# Mutating a nanobody against the Sordariomycetes transcription factor Pcc1

Target, Pcc1: MASTEVSFPCSISLSIPFPTPRLANVALKAISVDPELSPLVHRSMRTDGPALLVDYKATTNRMLRVATNSFMASLKLTTEVMEKMDADVLEAGVQDKQV

Starting nanobody, numbered sequentially along the chain: QVQLQESGGGLVQAGGSLRLSCAASGRTDIINIMGWYRQAPGKEREFVATITFNGNTLYADSVKGRFTISRDNAKNTVYLQMNSLKPEDTAVYYCAATNEYTPPSSWRSESLYPYWGQGTQVTVSS

Structure prediction before any mutation:
């Protein structure tokens, strides 16, 4: 009796730009602490310079939507933290340069 | 532009221990998953163990409980502590690394890893 092979017909690819390659890598590492998803969803992440590349494959569109929504929530949180940290640094630098 | 250098291989008697090291150099900031594979003469290369940058691990069933993978992020080095060695563990051991971060189901696939070391020989005599 042949085993049932799981098919992943639903997919989406995302490219999220960041101001620098360093920030793209920081974002990847921060988001990667998310809980492991269902065995019916596969996420792959890598960076290409300043871009965070994310590939999702899922067994159904419902699973894909659930996974993508969770990713967007993690991304939003991550970028808000990064913007606060960078805004603090930029404010100090802008004050120096505008004098 | 990641380079991997294995060390620590050698000849050991059955029941003995060895510790392998894999030092990464170059663009080590992009490395997210590292692991060990092995290839015995006349056999296909097989998965041994993996570790992620944040410490998650996976082991082949044949080595679970005997081998321990660990890492030192400051040195960009991954270790494989091999205890209770058997003649069946005789192989060339390869370090592998990837810039991808994926679920554990993919860690056993050689295609995940674009970066490989040259290998180190481990020989376990009976």
């Amino acid at each position: 009796m042949a085993s049932t092979e799981v098919s992943f017909p639903c997919s989406i690819s995302l490219s999220i730009p960041f101001p620098t390659p360093r920030l793209a890598n920081v974002a990847l590492k921060a988001i990667s602490v998310d809980p492991e998803l269902s065995p019916l969803v596969h996420r792959s992440m890598r960076t290409d310079g300043p871009a965070l590349l994310v590939d999702y494959k899922a067994t159904t569109n419902r699973m894909l939507r659930v996974a993508t929504n969770s990713f967007m929530a993690s991304l939003k949180l991550t970028t808000e933290v990064m913007e606060k940290m960078d805004a603090d640094v930029l404010e100090a630098g802008v004050q120096d340069k505008q004098v | 532009q990641v380079q991997l250098q294995e060390s620590g291989g050698g000849l050991v008697q059955a029941g003995g221990s060895l510790r392998l090291s894999c030092a990464a150099s170059g663009r080590t900031d992009i490395i997210n998953i590292m692991g060990w594979y092995r290839q015995a003469p006349g056999k296909e290369r097989e998965f041994v163990a993996t570790i992620t940058f944040n410490g998650n691990t996976l082991y082949a069933d044949s080595v679970k409980g005997r081998f321990t993978i660990s890492r030192d992020n400051a040195k960009n080095t991954v270790y494989l502590q091999m205890n209770s060695l058997k003649p069946e563990d005789t192989a060339v051991y390869y370090c592998a690394a990837t810039n991808e971060y994926t679920p554990p189901s993919s860690w056993r696939s050689e295609s995940l890893y674009p970066y490989w070391g040259q290998g180190t020989q481990v020989t376990v005599s009976s």

All structures and outcomes here are computed predictions, not laboratory measurements.

## Design 1: D29F, F53Y, E100Y

In the starting nanobody, D29 (CDR1) grazed target N25 and K29, F53 (CDR2) rested against target K29 and S32, and E100 (CDR3) hydrogen-bonded to target S44. Mutating all three was predicted to be very damaging. No reliable binding pose emerged, leaving no new contacts to explain why.

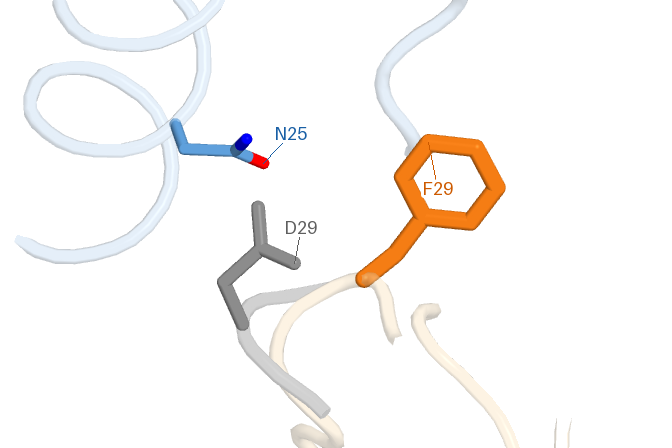
D29F overlaid on the earlier pose, with the old side chain gray, the new one orange and target N25 blue. In every panel, a dashed line is a polar contact in that particular model; the discussion ignores those that don't recur across predictions.

## Design 2: D29H, E100M

These mutations replaced the same acidic residues, one near target N25 and K29, the other bonded to target S44. The result was a much poorer predicted binder than the start, with no dependable pose. Methionine cannot reproduce glutamate's hydrogen bonding, which may have contributed.

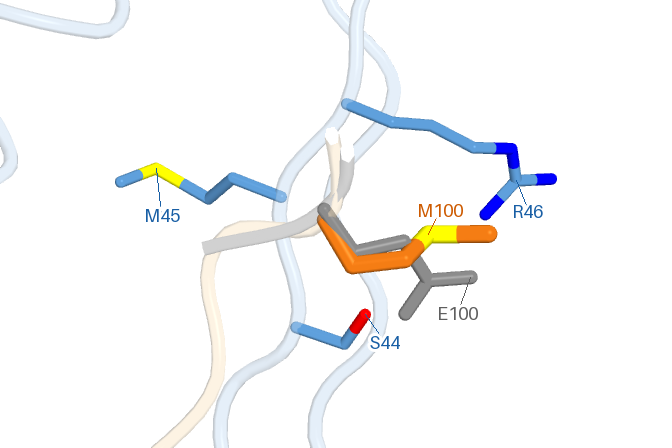
E100M overlaid on the earlier pose, beside target S44, M45 and R46.

## Design 3: F53I, Y101R, S105D

Binder F53 and Y101 both touched target S32, Y101 also paired backbone to backbone with target M45, and S105 in CDR3 brushed target H42. Their replacement was expected to hurt badly relative to the start. The pose was uncertain, but removing both aromatic rings may have cost packing against the target helix.

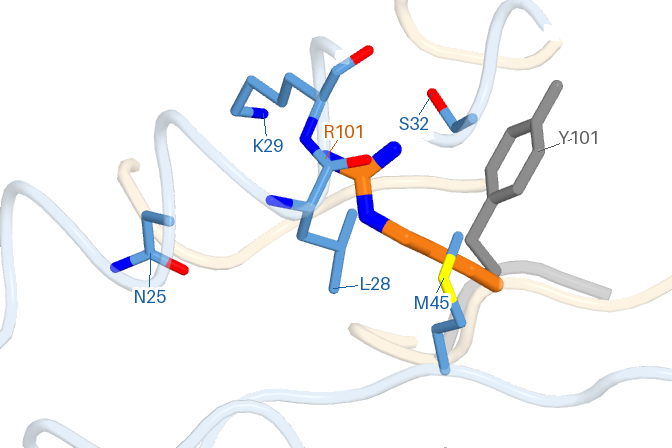
Y101R on the earlier pose, with target N25, L28, K29, S32 and M45.

## Design 4: I31Y, N54D, Y101F

I31 in CDR1 lightly touched target K29, N54 in CDR2 skimmed target S32, and Y101 met target S32 and M45. The mutant was predicted to bind far more weakly than the start and could not be placed confidently. Y101F removed only a hydroxyl, but its effect was inseparable from the added bulk and charge.

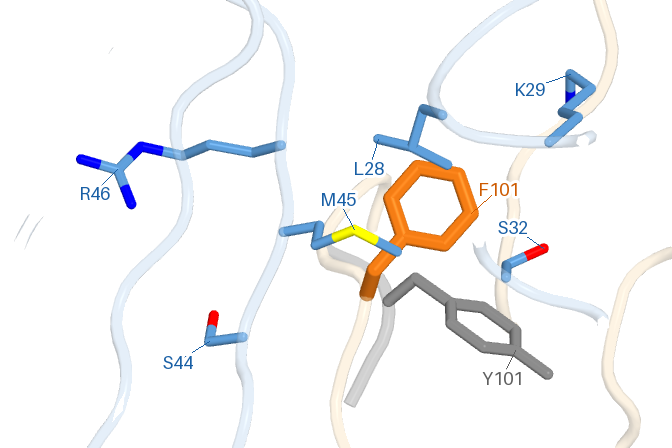
Y101F on the earlier pose, among target L28, K29, S32, S44, M45 and R46.

## Design 5: N32F, P104S, E110A

Binder N32 in CDR1 scarcely reached target L28 and K29, while P104 and E110 in CDR3 had no consistent target contact. This combination was predicted to be advantageous and became the current lead, carrying all three mutations forward.

F32 now packed against target L28 and K29. Hydrogen bonds also appeared from binder D29 to target N25 and from binder S106 to target H42. A phenyl ring plausibly suited leucine and lysine's hydrocarbon stem better than a small amide did, although the CDR3 mutations may have contributed.

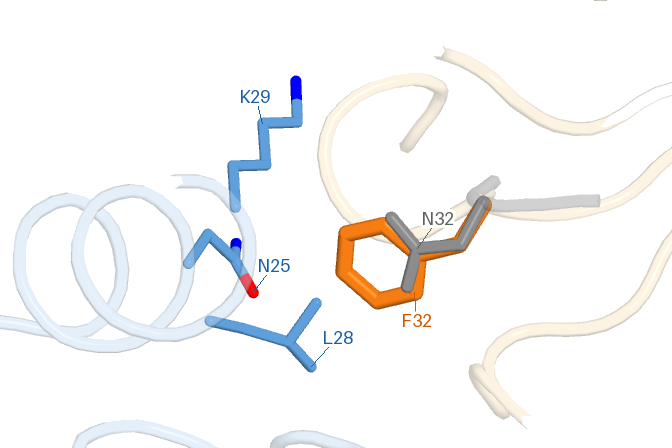
N32F beside target N25, L28 and K29.

## Design 6: F53H, E100Y

In the current lead, F53 lay against target K29 and S32, while E100 bonded to target S44 and leaned on R46. The double mutant was expected to be a much weaker binder. It had no trustworthy pose; one possibility is that tyrosine fitted poorly where glutamate had met the target strand.

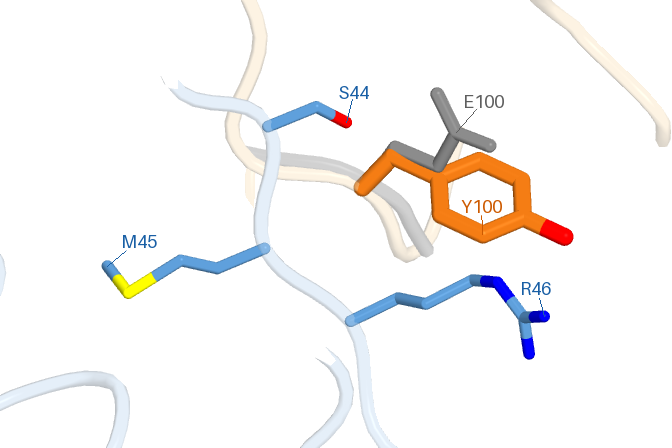
E100Y on the earlier pose, near target S44, M45 and R46.

## Design 7: F32L, F53H, E100Y

The same pair was joined by a mutation of binder F32, which covered target L28 and K29. Predicted binding was again far weaker than the current lead's, with no reliable placement. Since the pair had already fared badly, this revealed little about leucine.

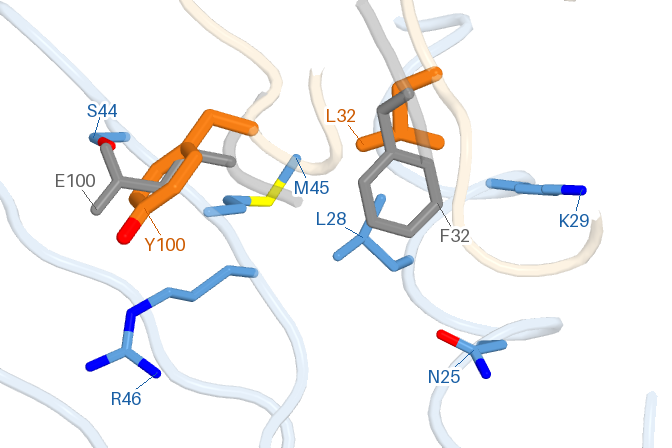
F32L and E100Y with target N25, L28, K29, S44, M45 and R46.

## Design 8: R27N, S106V

R27 in CDR1 made no lasting target contact, whereas binder S106 hydrogen-bonded to target H42. Changing both was expected to hurt the current lead severely. The pose was unresolved, though valine's lack of a hydroxyl offered a possible reason.

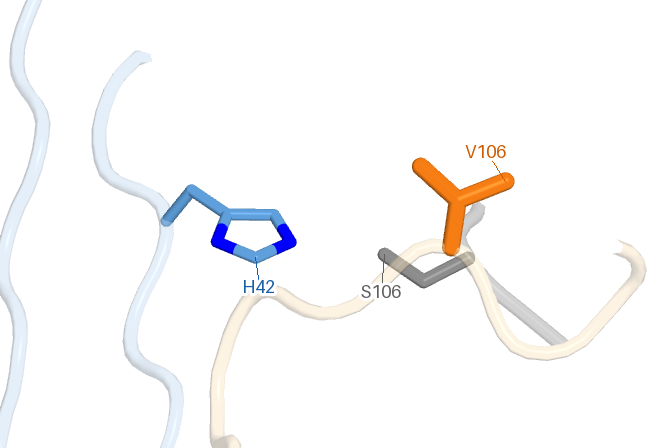
S106V on the earlier pose, next to target H42.

## Design 9: D29Y, P103Q, S105N

Binder D29 bonded to target N25, and in CDR3, P103 packed against target H42 while S105 grazed it. This design was a far poorer predicted binder than the current lead. Without a credible pose, contacts could not identify the cause.

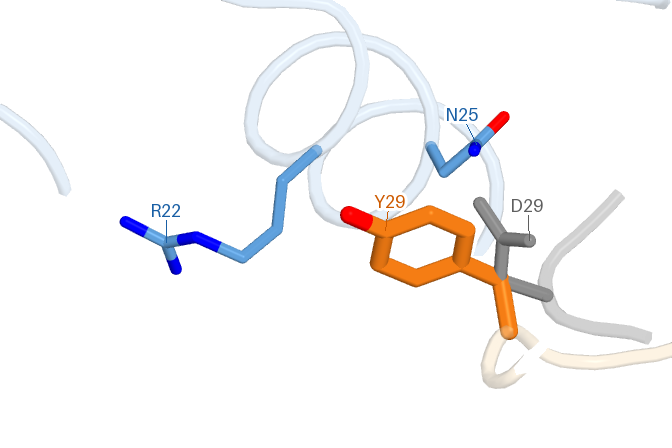
D29Y on the earlier pose, with target R22 and N25.

## Design 10: I30L, S106P

I30 in CDR1 skimmed target N25 and T47, and binder S106 supplied a hydrogen bond to target H42. These mutations were predicted to be highly damaging to the current lead, leaving no convincing pose. Like valine, proline removed the hydroxyl, and it may also have constrained the loop.

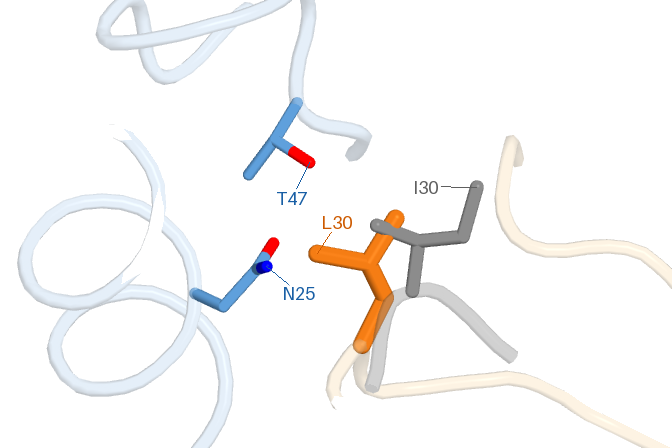
I30L on the earlier pose, near target N25 and T47.

## Design 11: F53H, P103N

Binder F53 sat against target K29 and S32, and P103 against target H42. With both made polar, the nanobody was predicted to bind much more tightly and became the current lead.

H53 kept the packing against target K29 and hydrogen-bonded to S32. N103 touched target E36 and H42 and hydrogen-bonded to the backbone of V41 and R43. Binder E100 shifted its packing from target R46 to S44.

Histidine probably suited its site by combining a flat ring with polar atoms, while asparagine's short amide matched a strand's exposed backbone. Neither mutation was tested alone, and F53H had also appeared in designs 6 and 7, so the credit belonged to the pair.

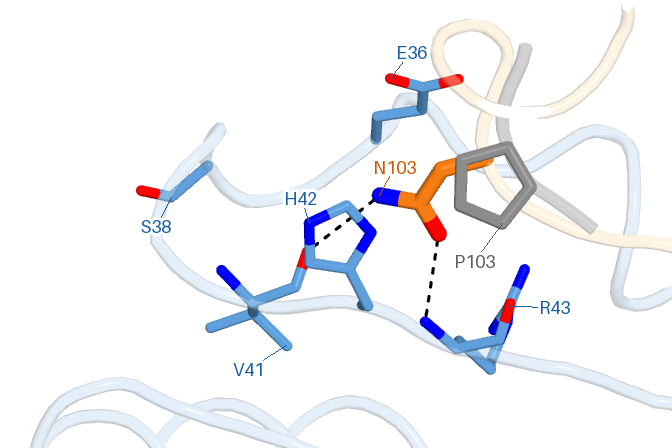
P103N among target E36, S38, V41, H42 and R43.

## Design 12: I30L, H53D, Y101D

Binder I30 brushed target N25 and T47, H53 engaged target K29 and S32, and Y101 met target S32 and M45. The mutant was expected to be a far weaker binder than the current lead.

L30 remained peripheral. D53 formed a salt bridge with target K29 but lost the S32 bond, and D101 bridged to target R43 while keeping the M45 backbone pairing. The new charge pairs perhaps failed to repay the cost of losing rings and stripping water from carboxylates.

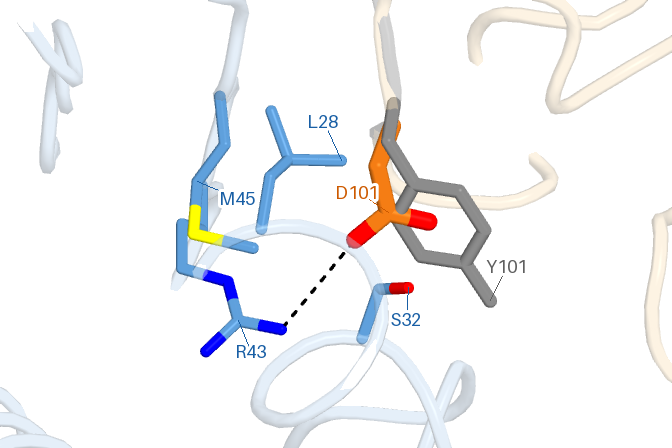
Y101D with target L28, S32, R43 and M45.

## Design 13: F32L, H53F, N103P

This design shrank binder F32, on target L28 and K29, and reverted H53 and N103, which bonded to target S32 and the strand backbone, respectively. It was predicted to bind much more weakly than the current lead. L32 kept the same partners, but F53 and P103 offered only packing, suggesting that the lost hydrogen bonds mattered.

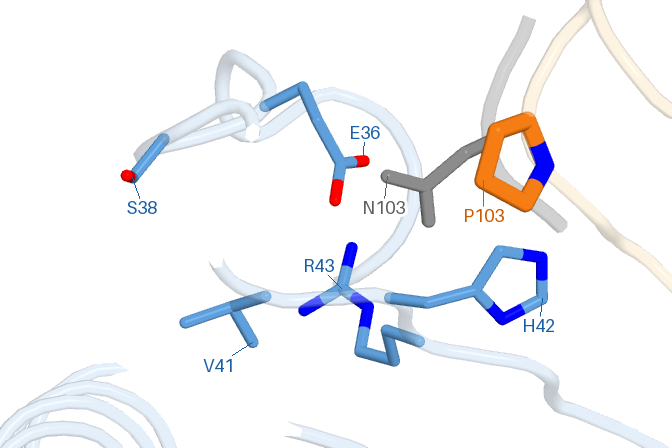
N103P beside target E36, S38, V41, H42 and R43.

## Design 14: H53Y, E100K, N103P

Binder H53, E100 and N103 hydrogen-bonded to target S32, S44 and the V41/R43 backbone, respectively. Replacing them was expected to hurt the current lead greatly. No firm pose emerged, but proline lacked asparagine's amide side chain, and lysine may have been repelled by target R46.

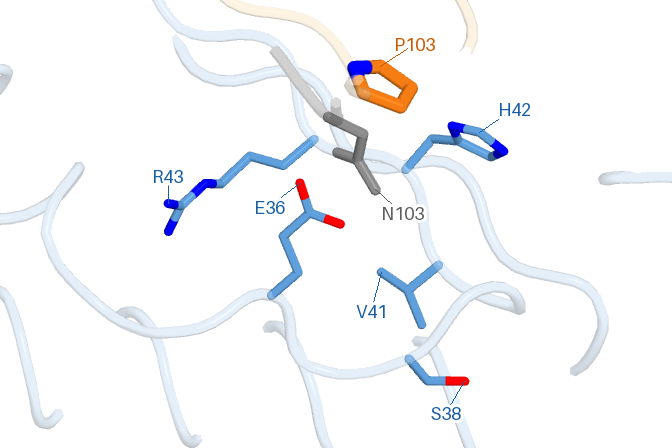
N103P on the earlier pose, with target E36, S38, V41, H42 and R43.

## Design 15: H53Y, Y101N, N103I

Binder H53 and Y101 both contacted target S32, while Y101 and N103 bonded to the target strand's backbone. Their mutation gave a much poorer predicted binder than the current lead. Placement was uncertain, although isoleucine's inability to make side-chain hydrogen bonds was a plausible factor.

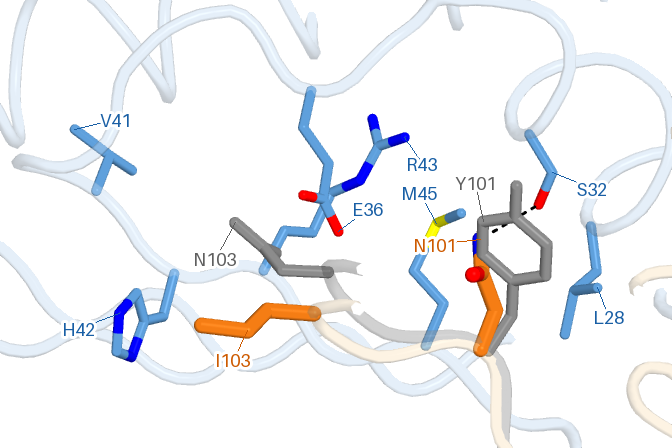
N103I and Y101N with target L28, S32, E36, V41, H42, R43 and M45.

## Design 16: F32Y, H53D, N99V

Binder F32 covered target L28 and K29, H53 met target K29 and S32, and N99 in CDR3 grazed target M45 and R46. This design was expected to be a weaker binder than the current lead.

Y32 retained the packing and hydrogen-bonded to target N25, while binder D29 traded its side-chain bond to that residue for a backbone one. Binder E100 lost its packing against target S44, and V99 stayed marginal. D53 again exchanged histidine's contacts for a salt bridge to target K29, possibly an unfavorable trade.

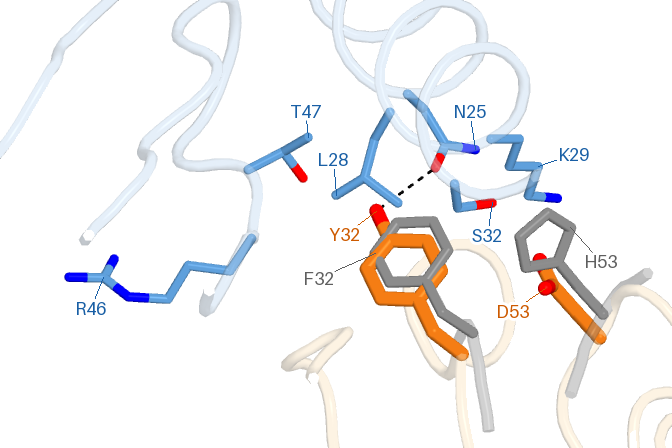
F32Y and H53D with target N25, L28, K29, S32, R46 and T47.

## The best design and what the predictions favored

Design 11, carrying N32F, F53H, P103N, P104S and E110A, was best overall and a far better predicted binder than the start.

Its sequence: QVQLQESGGGLVQAGGSLRLSCAASGRTDIIFIMGWYRQAPGKEREFVATITHNGNTLYADSVKGRFTISRDNAKNTVYLQMNSLKPEDTAVYYCAATNEYTNSSSWRSASLYPYWGQGTQVTVSS

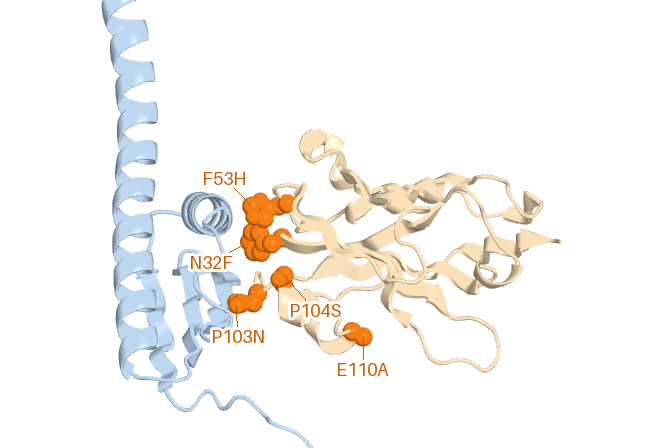
The whole final complex, with the target pale blue, the binder pale orange and side chains differing from the start as orange spheres.

Along the target helix, the predictions favored a nonpolar ring at binder position 32 against L28 and K29, a hydrogen-bonding ring at 53 for K29 and S32, and aspartate at 29 for N25.

Along the target strand, they favored a short amide at binder position 103 for the V41 and R43 backbone, with binder E100 and T102 against S44 and binder Y101 pairing with the backbone of M45. Binder S104 added side-chain and backbone hydrogen bonds to target loop residue E36.

The predictions argued against replacing binder D29, E100, Y101, N103 or S106, and against giving up rings at 53 and 101 for salt bridges. Because every design combined mutations, these cautions applied more firmly to the combinations than to any single residue.